# A nanobody against UPF0102 protein AUK05_03195

The surface this nanobody covers on UPF0102 protein AUK05_03195, from Candidatus Shapirobacteria, takes in one face of a helix, neighbouring strands and the loops around them. All structures and binding changes here come from computed predictions for each variant, and none is measured.

Target: MRIKEENFNKGRYGEKMALEYLLKKGYELIDQNYSIKIPFKGEIDLIMRDKDRLVFVEVKYKYNDRLGVPEEMIDKRKISKIKRVAEIYIVLNKPTEEKFRIDAVCILGDQIKHYQNLY

Starting nanobody, numbered sequentially along its chain: QVQLVESGGGLVQAGGSLRLSCAASGFTFPNAIMRWYRQAPGKEREWVAAIIPSIDSTYYADSVKGRFTISRDNAKNTVYLQMNSLKPEDTAVYYCNVLVLRPGEEGYEYWGQGTQVTVSA

Folding the sequences together gives this model.
């Protein structure tokens, strides 16, 4: 009747799957779970490099397929918030990349779909 | 196309003030990060200040905190750098920089041509 919460942490499982998927595609990991509290609370699941691009990645994990198509799982308000956190990251960390992108990795059960350039 | 034109540089005595302007065109101003950089002779370009309009936040290098103020006027598509209590070490070419992130496109960085600021002892 009881399921250990550690064994059912779907968020961290999804982030691990997304990271492994992107590494296999040749991306490089810059940071994980970047968060800010000022001027507002926000976070970015993965920050990756794809060649000359800095890529800010939102990870969406869904256990089953009852929720429709993957694009419908992408909340425009969440993407806009990720953009604002990314802008703060850029100002504070002064990355050398001159190109920037916001992506989503959507995981539905065992299927992974990577949506680029969502902003 | 994005264009940035700096103005307001010049020669000023130590302790004085200057106001730099960067007139911008070719993008939607409220969705850009706007920054000032400077480059002194024989040195690498260094970041000075930034403004993020989407969250109405400003940021400054330690060397200019309390003396410089970045601001913007959305209606005029212009960003400003008010420089007070100027010191000889502030002598540099000052560059306006903008990062534009349009929906559906990758973010991209643009530079102005620069304006000279010279602070005499």
């Amino acid at each position: 009747m009881r399921i250990k919460e550690e064994n059912f942490n779907k968020g961290r499982y999804g982030e691990k799957m997304a990271l492994e998927y992107l590494l296999k595609k040749g991306y490089e990991l810059i940071d994980q779970n970047y968060s800010i509290k000022i001027p507002f609370k926000g976070e970015i699941d993965l920050i990756m490099r794809d060649k000359d691009r800095l890529v800010f990645v939102e990870v969406k994990y869904k256990y089953n397929d009852r929720l429709g198509v993957p694009e419908e799982m992408i909340d425009k308000r969440k993407i806009s918030k990720i953009k604002r956190v990314a802008e703060i990251y850029i100002v504070l960390n002064k990355p050398t990349e001159e190109k920037f992108r916001i992506d989503a990795v959507c995981i539905l059960g065992d299927q992974i779909k990577h949506y680029q350039n969502l902003y | 196309q994005v264009q940035l034109v700096e103005s307001g540089g010049g020669l000023v005595q130590a302790g004085g003030s200057l106001r730099l302007s960067c007139a911008a065109s070719g993008f939607t101003f409220p969705n850009a990060i706007m920054r000032w950089y400077r480059q002194a002779p024989g040195k690498e370009r260094e970041w000075v200040a930034a403004i993020i309009p989407s969250i109405d936040s400003t940021y400054y290098a330690d060397s200019v905190k309390g003396r410089f103020t970045i601001s913007r006027d959305n209606a005029k598509n212009t960003v400003y750098l008010q420089m007070n209590s100027l010191k000889p070490e502030d002598t540099a070419v000052y560059y306006c920089n903008v990062l534009v992130l349009r929906p559906g496109e990758e973010g991209y960085e643009y530079w102005g041509q620069g304006t000279q600021v010279t602070v005499s002892a």

At the outset, the binder's CDR1 and CDR2 lie against the target helix around Glu87, Ile88 and Val91, while CDR3 runs along the strand bearing Phe100 and reaches the terminal Tyr119. Each trial alters the working design, the best one so far.

## 1. E109S

After E109S, the binder is predicted to gain affinity over the starting design. In CDR3, Glu109 only grazes the target's Glu98, whereas serine rests against it and forms a backbone-to-backbone hydrogen bond. Removing a clash of negative charges probably lets the chains approach. Ser109 joins the working design.

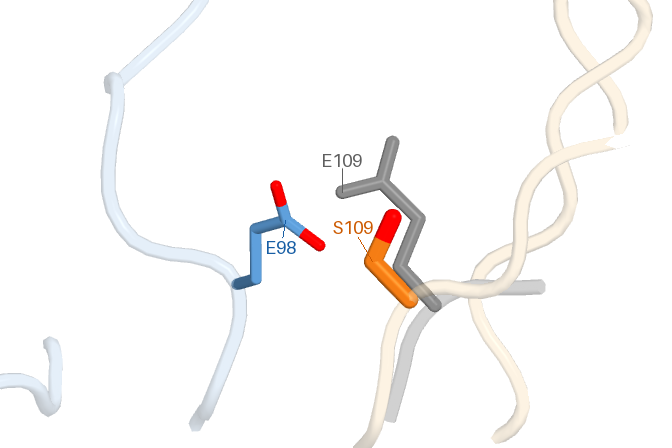
E109S beside target Glu98, with the old side chain gray, the new one orange and the target blue. Dashes in these pictures mark polar contacts in a single prediction; the text goes by what most predictions agree on, which may be fewer bonds.

## 2. S54K/I55Y

For S54K/I55Y, the predicted consequence is a large loss of binding. In CDR2, Ser54 hydrogen-bonds to the target's Glu87, and Ile55 nestles among Pro39, Phe40, Arg84 and Ile88. The variant has no reliable placement. Both replacements are bulkier and may crowd the site, but neither can be blamed individually.

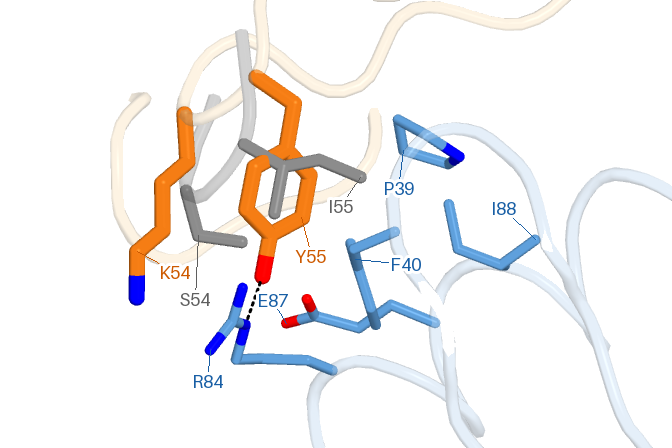
S54K/I55Y with target Pro39, Phe40, Arg84, Glu87 and Ile88.

## 3. Y59I/L99Q

The short version for Y59I/L99Q: much worse predicted binding. The binder's Tyr59 covers target Val91 and Leu92, and its Leu99 meets Ile90 and Phe100. No dependable complex emerges. Shortening one side chain and making the other polar could each expose hydrophobic surface.

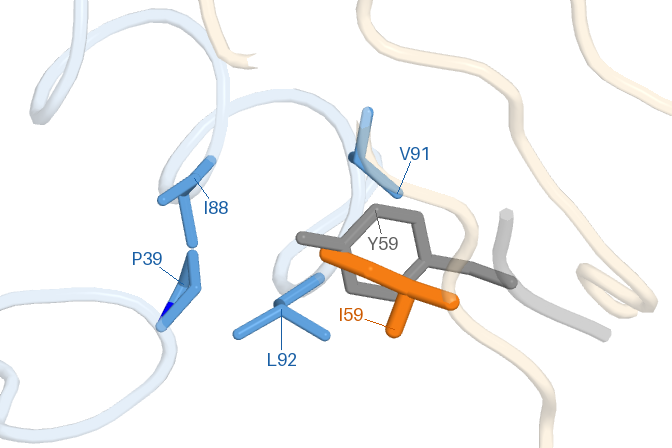
The Y59I swap with target Pro39, Ile88, Val91 and Leu92.

## 4. A50T

A50T is likely a major setback for binding. Ala50 of CDR2 sits directly against the target's Val91, and with threonine the docking becomes uncertain. The space may fit a methyl group but not a branched, partly polar side chain.

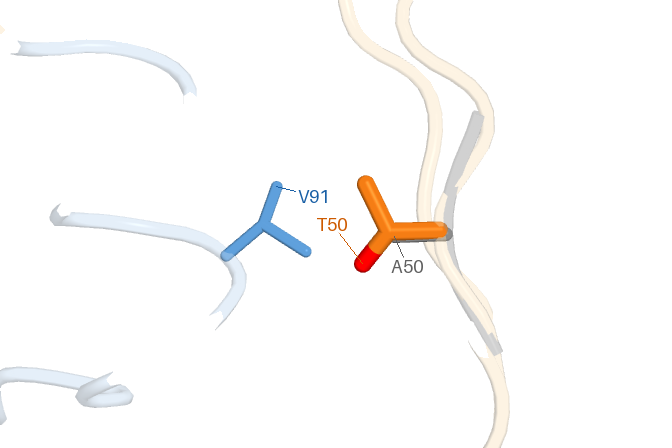
A50T near target Val91, with the variant laid onto the earlier design's pose.

## 5. I52F

Once I52F is introduced, the nanobody is predicted to bind far more weakly. Ile52 of CDR2 fits against target Glu87, Ile88 and Val91. Phenylalanine is also hydrophobic, yet yields no trustworthy arrangement, perhaps because its ring cannot match that stretch of helix.

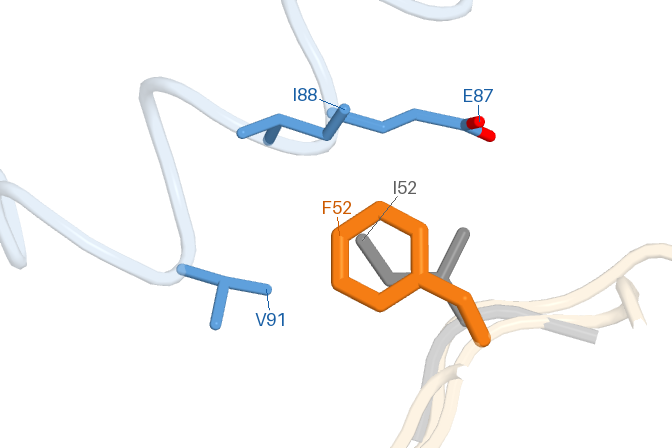
I52F near target Glu87, Ile88 and Val91, overlaid on the earlier design's pose.

## 6. G104Y

After G104Y, predicted affinity is about level with the working design. In CDR3, Gly104 makes backbone hydrogen bonds to target Asn117 and Tyr119. Tyrosine keeps the Tyr119 bond, gives up Asn117 and leans on Leu118, while the binder's Leu101 trades Tyr119 for Glu87. These exchanges seem to cancel, and glycine stays.

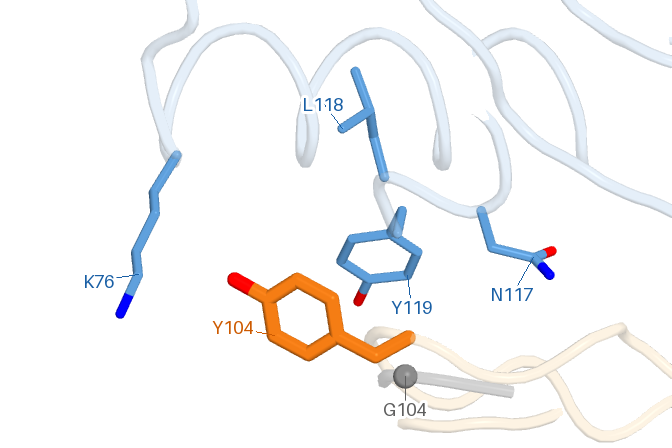
G104Y with target Lys76, Asn117, Leu118 and Tyr119.

## 7. G104E

For G104E, the computed effect on binding is a loss. Glutamate also keeps the backbone bond to target Tyr119 and drops Asn117, but unlike tyrosine it adds no packing in return. The binder's Ile33 also leaves target Ile90. A negative charge near the target's carboxyl end may be unwelcome.

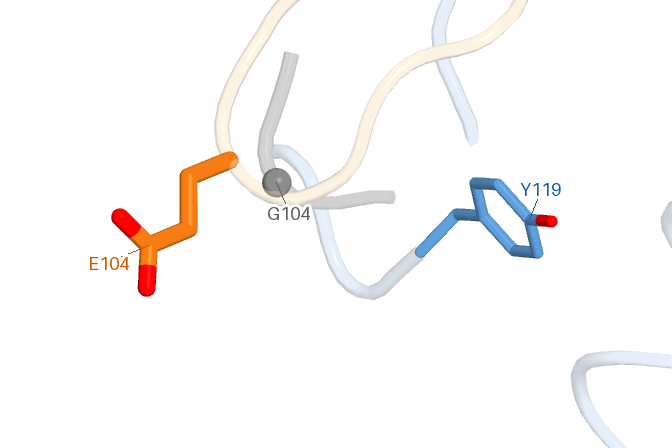
G104E beside target Tyr119.

## 8. I52L

In short, I52L likely means much worse binding. Leucine matches isoleucine in size, yet the fit against target Glu87, Ile88 and Val91 gives way to an unreliable model. Since the two differ in where they branch, shape appears to matter here.

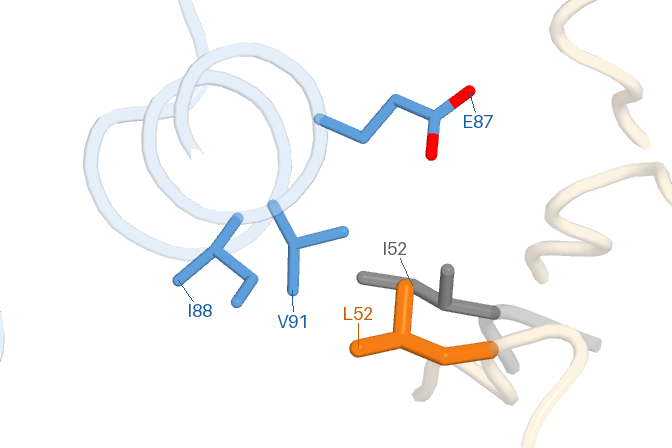
I52L with target Glu87, Ile88 and Val91.

## 9. I52V

I52V is likely a setback for affinity. Valine keeps isoleucine's branching but is a carbon shorter, and its position against the target helix is again uncertain. The loss is smaller than with leucine or phenylalanine, suggesting that the site favors both branching near the backbone and isoleucine's full reach.

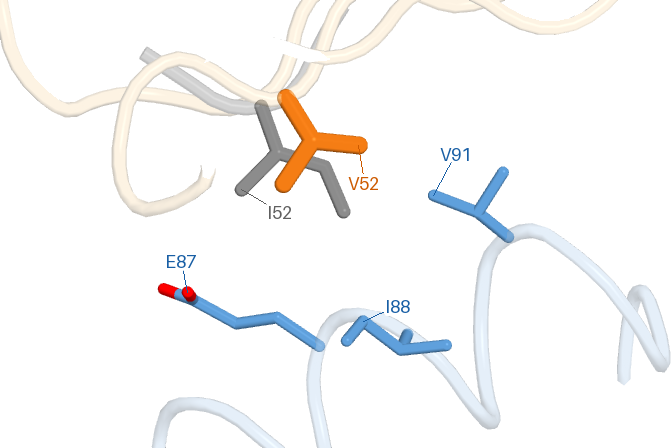
I52V with target Glu87, Ile88 and Val91.

## 10. E106P/G107T

With E106P/G107T in place, the nanobody becomes a weaker binder in the prediction. In CDR3, Glu106 forms salt bridges with target Arg53 and Arg101, and Gly107 pairs backbone to backbone with Phe100. The variant cannot be placed with confidence. Lost charge and a stiffer loop are both plausible causes.

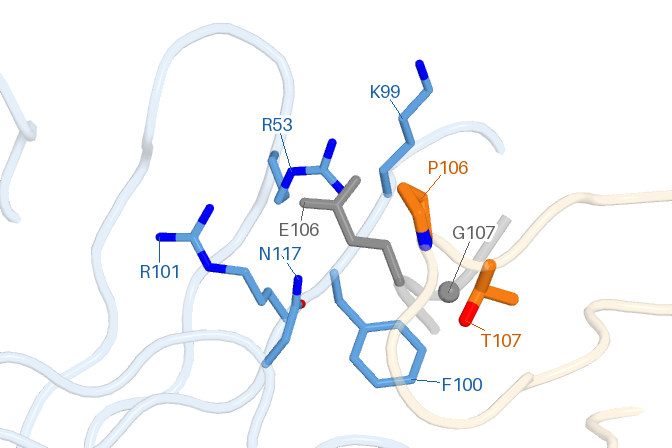
E106P/G107T with target Arg53, Lys99, Phe100, Arg101 and Asn117.

## 11. L101W

After L101W, the binder shows a large predicted gain in affinity. Leu101 of CDR3 touches target Lys83 and Tyr119. Tryptophan keeps these and extends to Phe56, Ala86, Glu87, Phe100, Arg101 and Ile102, although the binder's Ile33 loses Ile90. The broad ring seems to fill a hollow between helix and strands that leucine leaves open. Trp101 is carried forward.

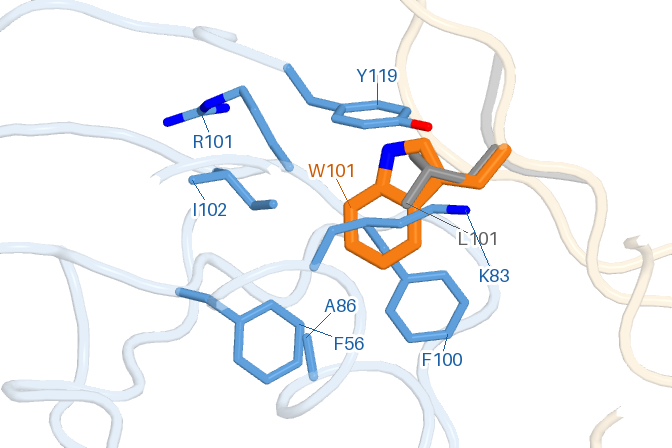
L101W among target Phe56, Lys83, Ala86, Phe100, Arg101, Ile102 and Tyr119.

## 12. I33L/Y108E

For I33L/Y108E, the expected result is stronger binding. Both positions keep their target partners: Glu87 and Val91 for residue 33 in CDR1, and Lys99 for residue 108 in CDR3. Elsewhere, the binder's Ser54 gains target Arg84 and its Leu99 loses Ile90. Glutamate may complement the lysine's charge, but no salt bridge appears, and the contacts do not settle which swap helps. Both enter the working design.

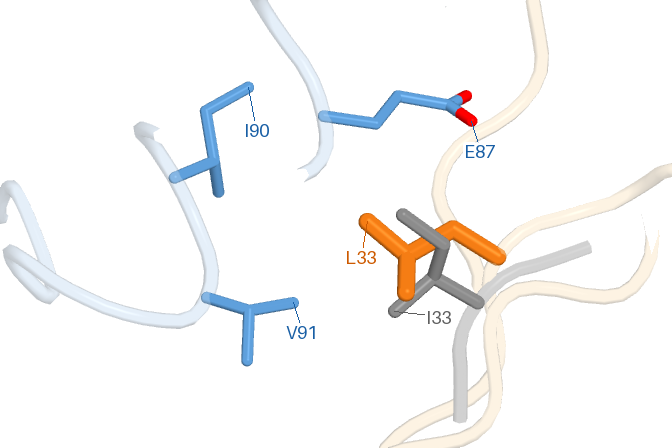
The I33L swap with target Glu87, Ile90 and Val91.

## 13. W101L/E106P

The short version for W101L/E106P: binding is likely far worse. Leucine retains target Lys83 and Tyr119 but gives up Phe100, Ile102 and the hydrogen bond that Trp101 now makes to Glu87. Proline touches target Arg53 and Asn117 but cannot form Glu106's salt bridges. A new backbone bond from the binder's Gly107 to Arg53 apparently does not compensate, and Ser109 loses its packing against Glu98.

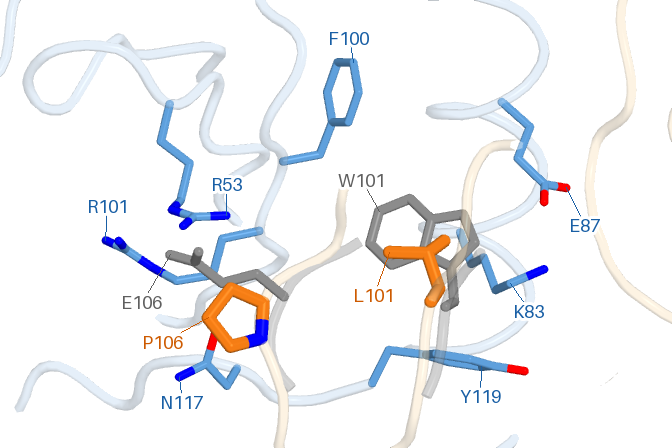
W101L/E106P with target Arg53, Lys83, Glu87, Phe100, Arg101, Asn117 and Tyr119.

## 14. L33N

L33N is likely a severe setback for binding. Asparagine hydrogen-bonds to target Glu87 but abandons Leu33's packing against it and Val91. CDR2 loosens too: Ile52 loses Glu87, and Ser54 and Ile55 lose Arg84. A hydrophobic residue at 33 may help seat the neighbouring loop.

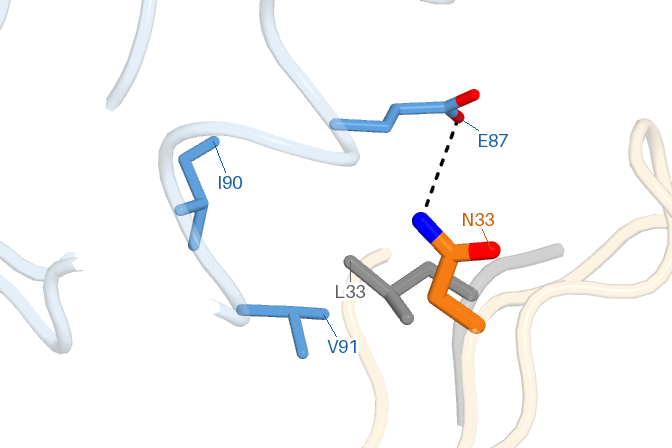
L33N with target Glu87, Ile90 and Val91.

## 15. W101L

Once W101L is introduced alone, the nanobody is a weaker binder by prediction. Leucine again reaches only target Lys83 and Tyr119, forfeiting Phe100, Ile102 and the Glu87 hydrogen bond. The drop is smaller than in trial 13, which implies that E106P carries its own cost, probably through the lost salt bridges.

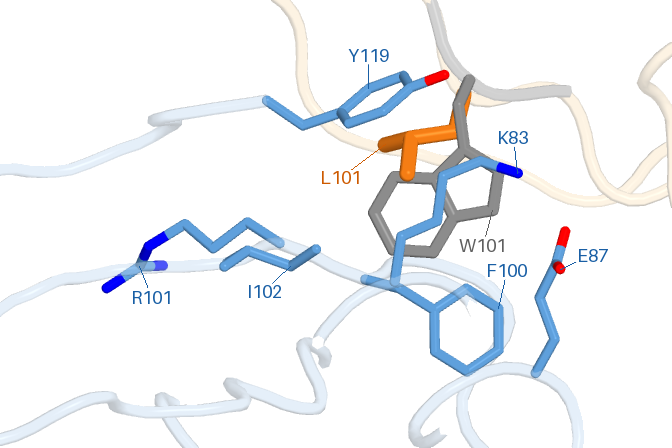
W101L with target Lys83, Glu87, Phe100, Arg101, Ile102 and Tyr119.

## 16. G107T

After G107T, computed affinity falls relative to the working design. Threonine keeps glycine's backbone pairing with target Phe100 and adds packing and another hydrogen bond there, while the binder's Trp101 gains packing against Glu87. The contacts do not explain the loss; the loop may need glycine's flexibility.

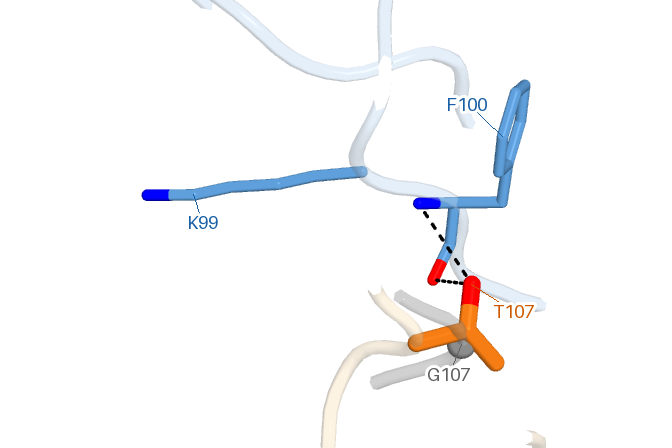
G107T with target Lys99 and Phe100.

## What the target wants

The best design comes from trial 12 and carries I33L/L101W/Y108E/E109S. It has a confidently modelled interface and is predicted to bind far better than the start.

Final sequence: QVQLVESGGGLVQAGGSLRLSCAASGFTFPNALMRWYRQAPGKEREWVAAIIPSIDSTYYADSVKGRFTISRDNAKNTVYLQMNSLKPEDTAVYYCNVLVWRPGEEGESYWGQGTQVTVSA

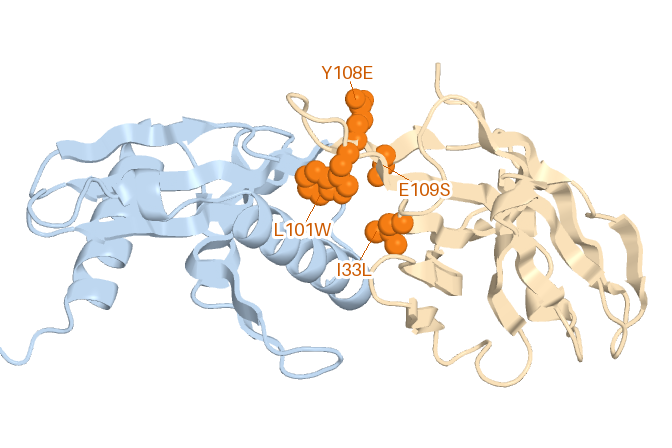
The final complex, target pale blue and binder pale orange, with side chains that differ from the start as orange spheres.

Against the target helix at Glu87, Ile88 and Val91, the predictions favor closely fitted hydrophobic side chains on the binder: leucine or isoleucine at 33, alanine at 50 and isoleucine at 52. They disfavor asparagine at 33, threonine at 50 and even conservative swaps at 52. Ser54, Ile55, Tyr59 and Leu99 are sensible to keep, though they were changed only in pairs.

In CDR3, the predictions favor tryptophan at 101 to bridge helix and strands, glutamate at 106 facing target Arg53 and Arg101, and glycine at 107 for backbone pairing with Phe100. Beside target Glu98, they prefer a small, neutral serine at 109 to an acid. Position 104 accepts glycine or tyrosine but fares worse with glutamate, and support for Glu108 comes only in combination with Leu33.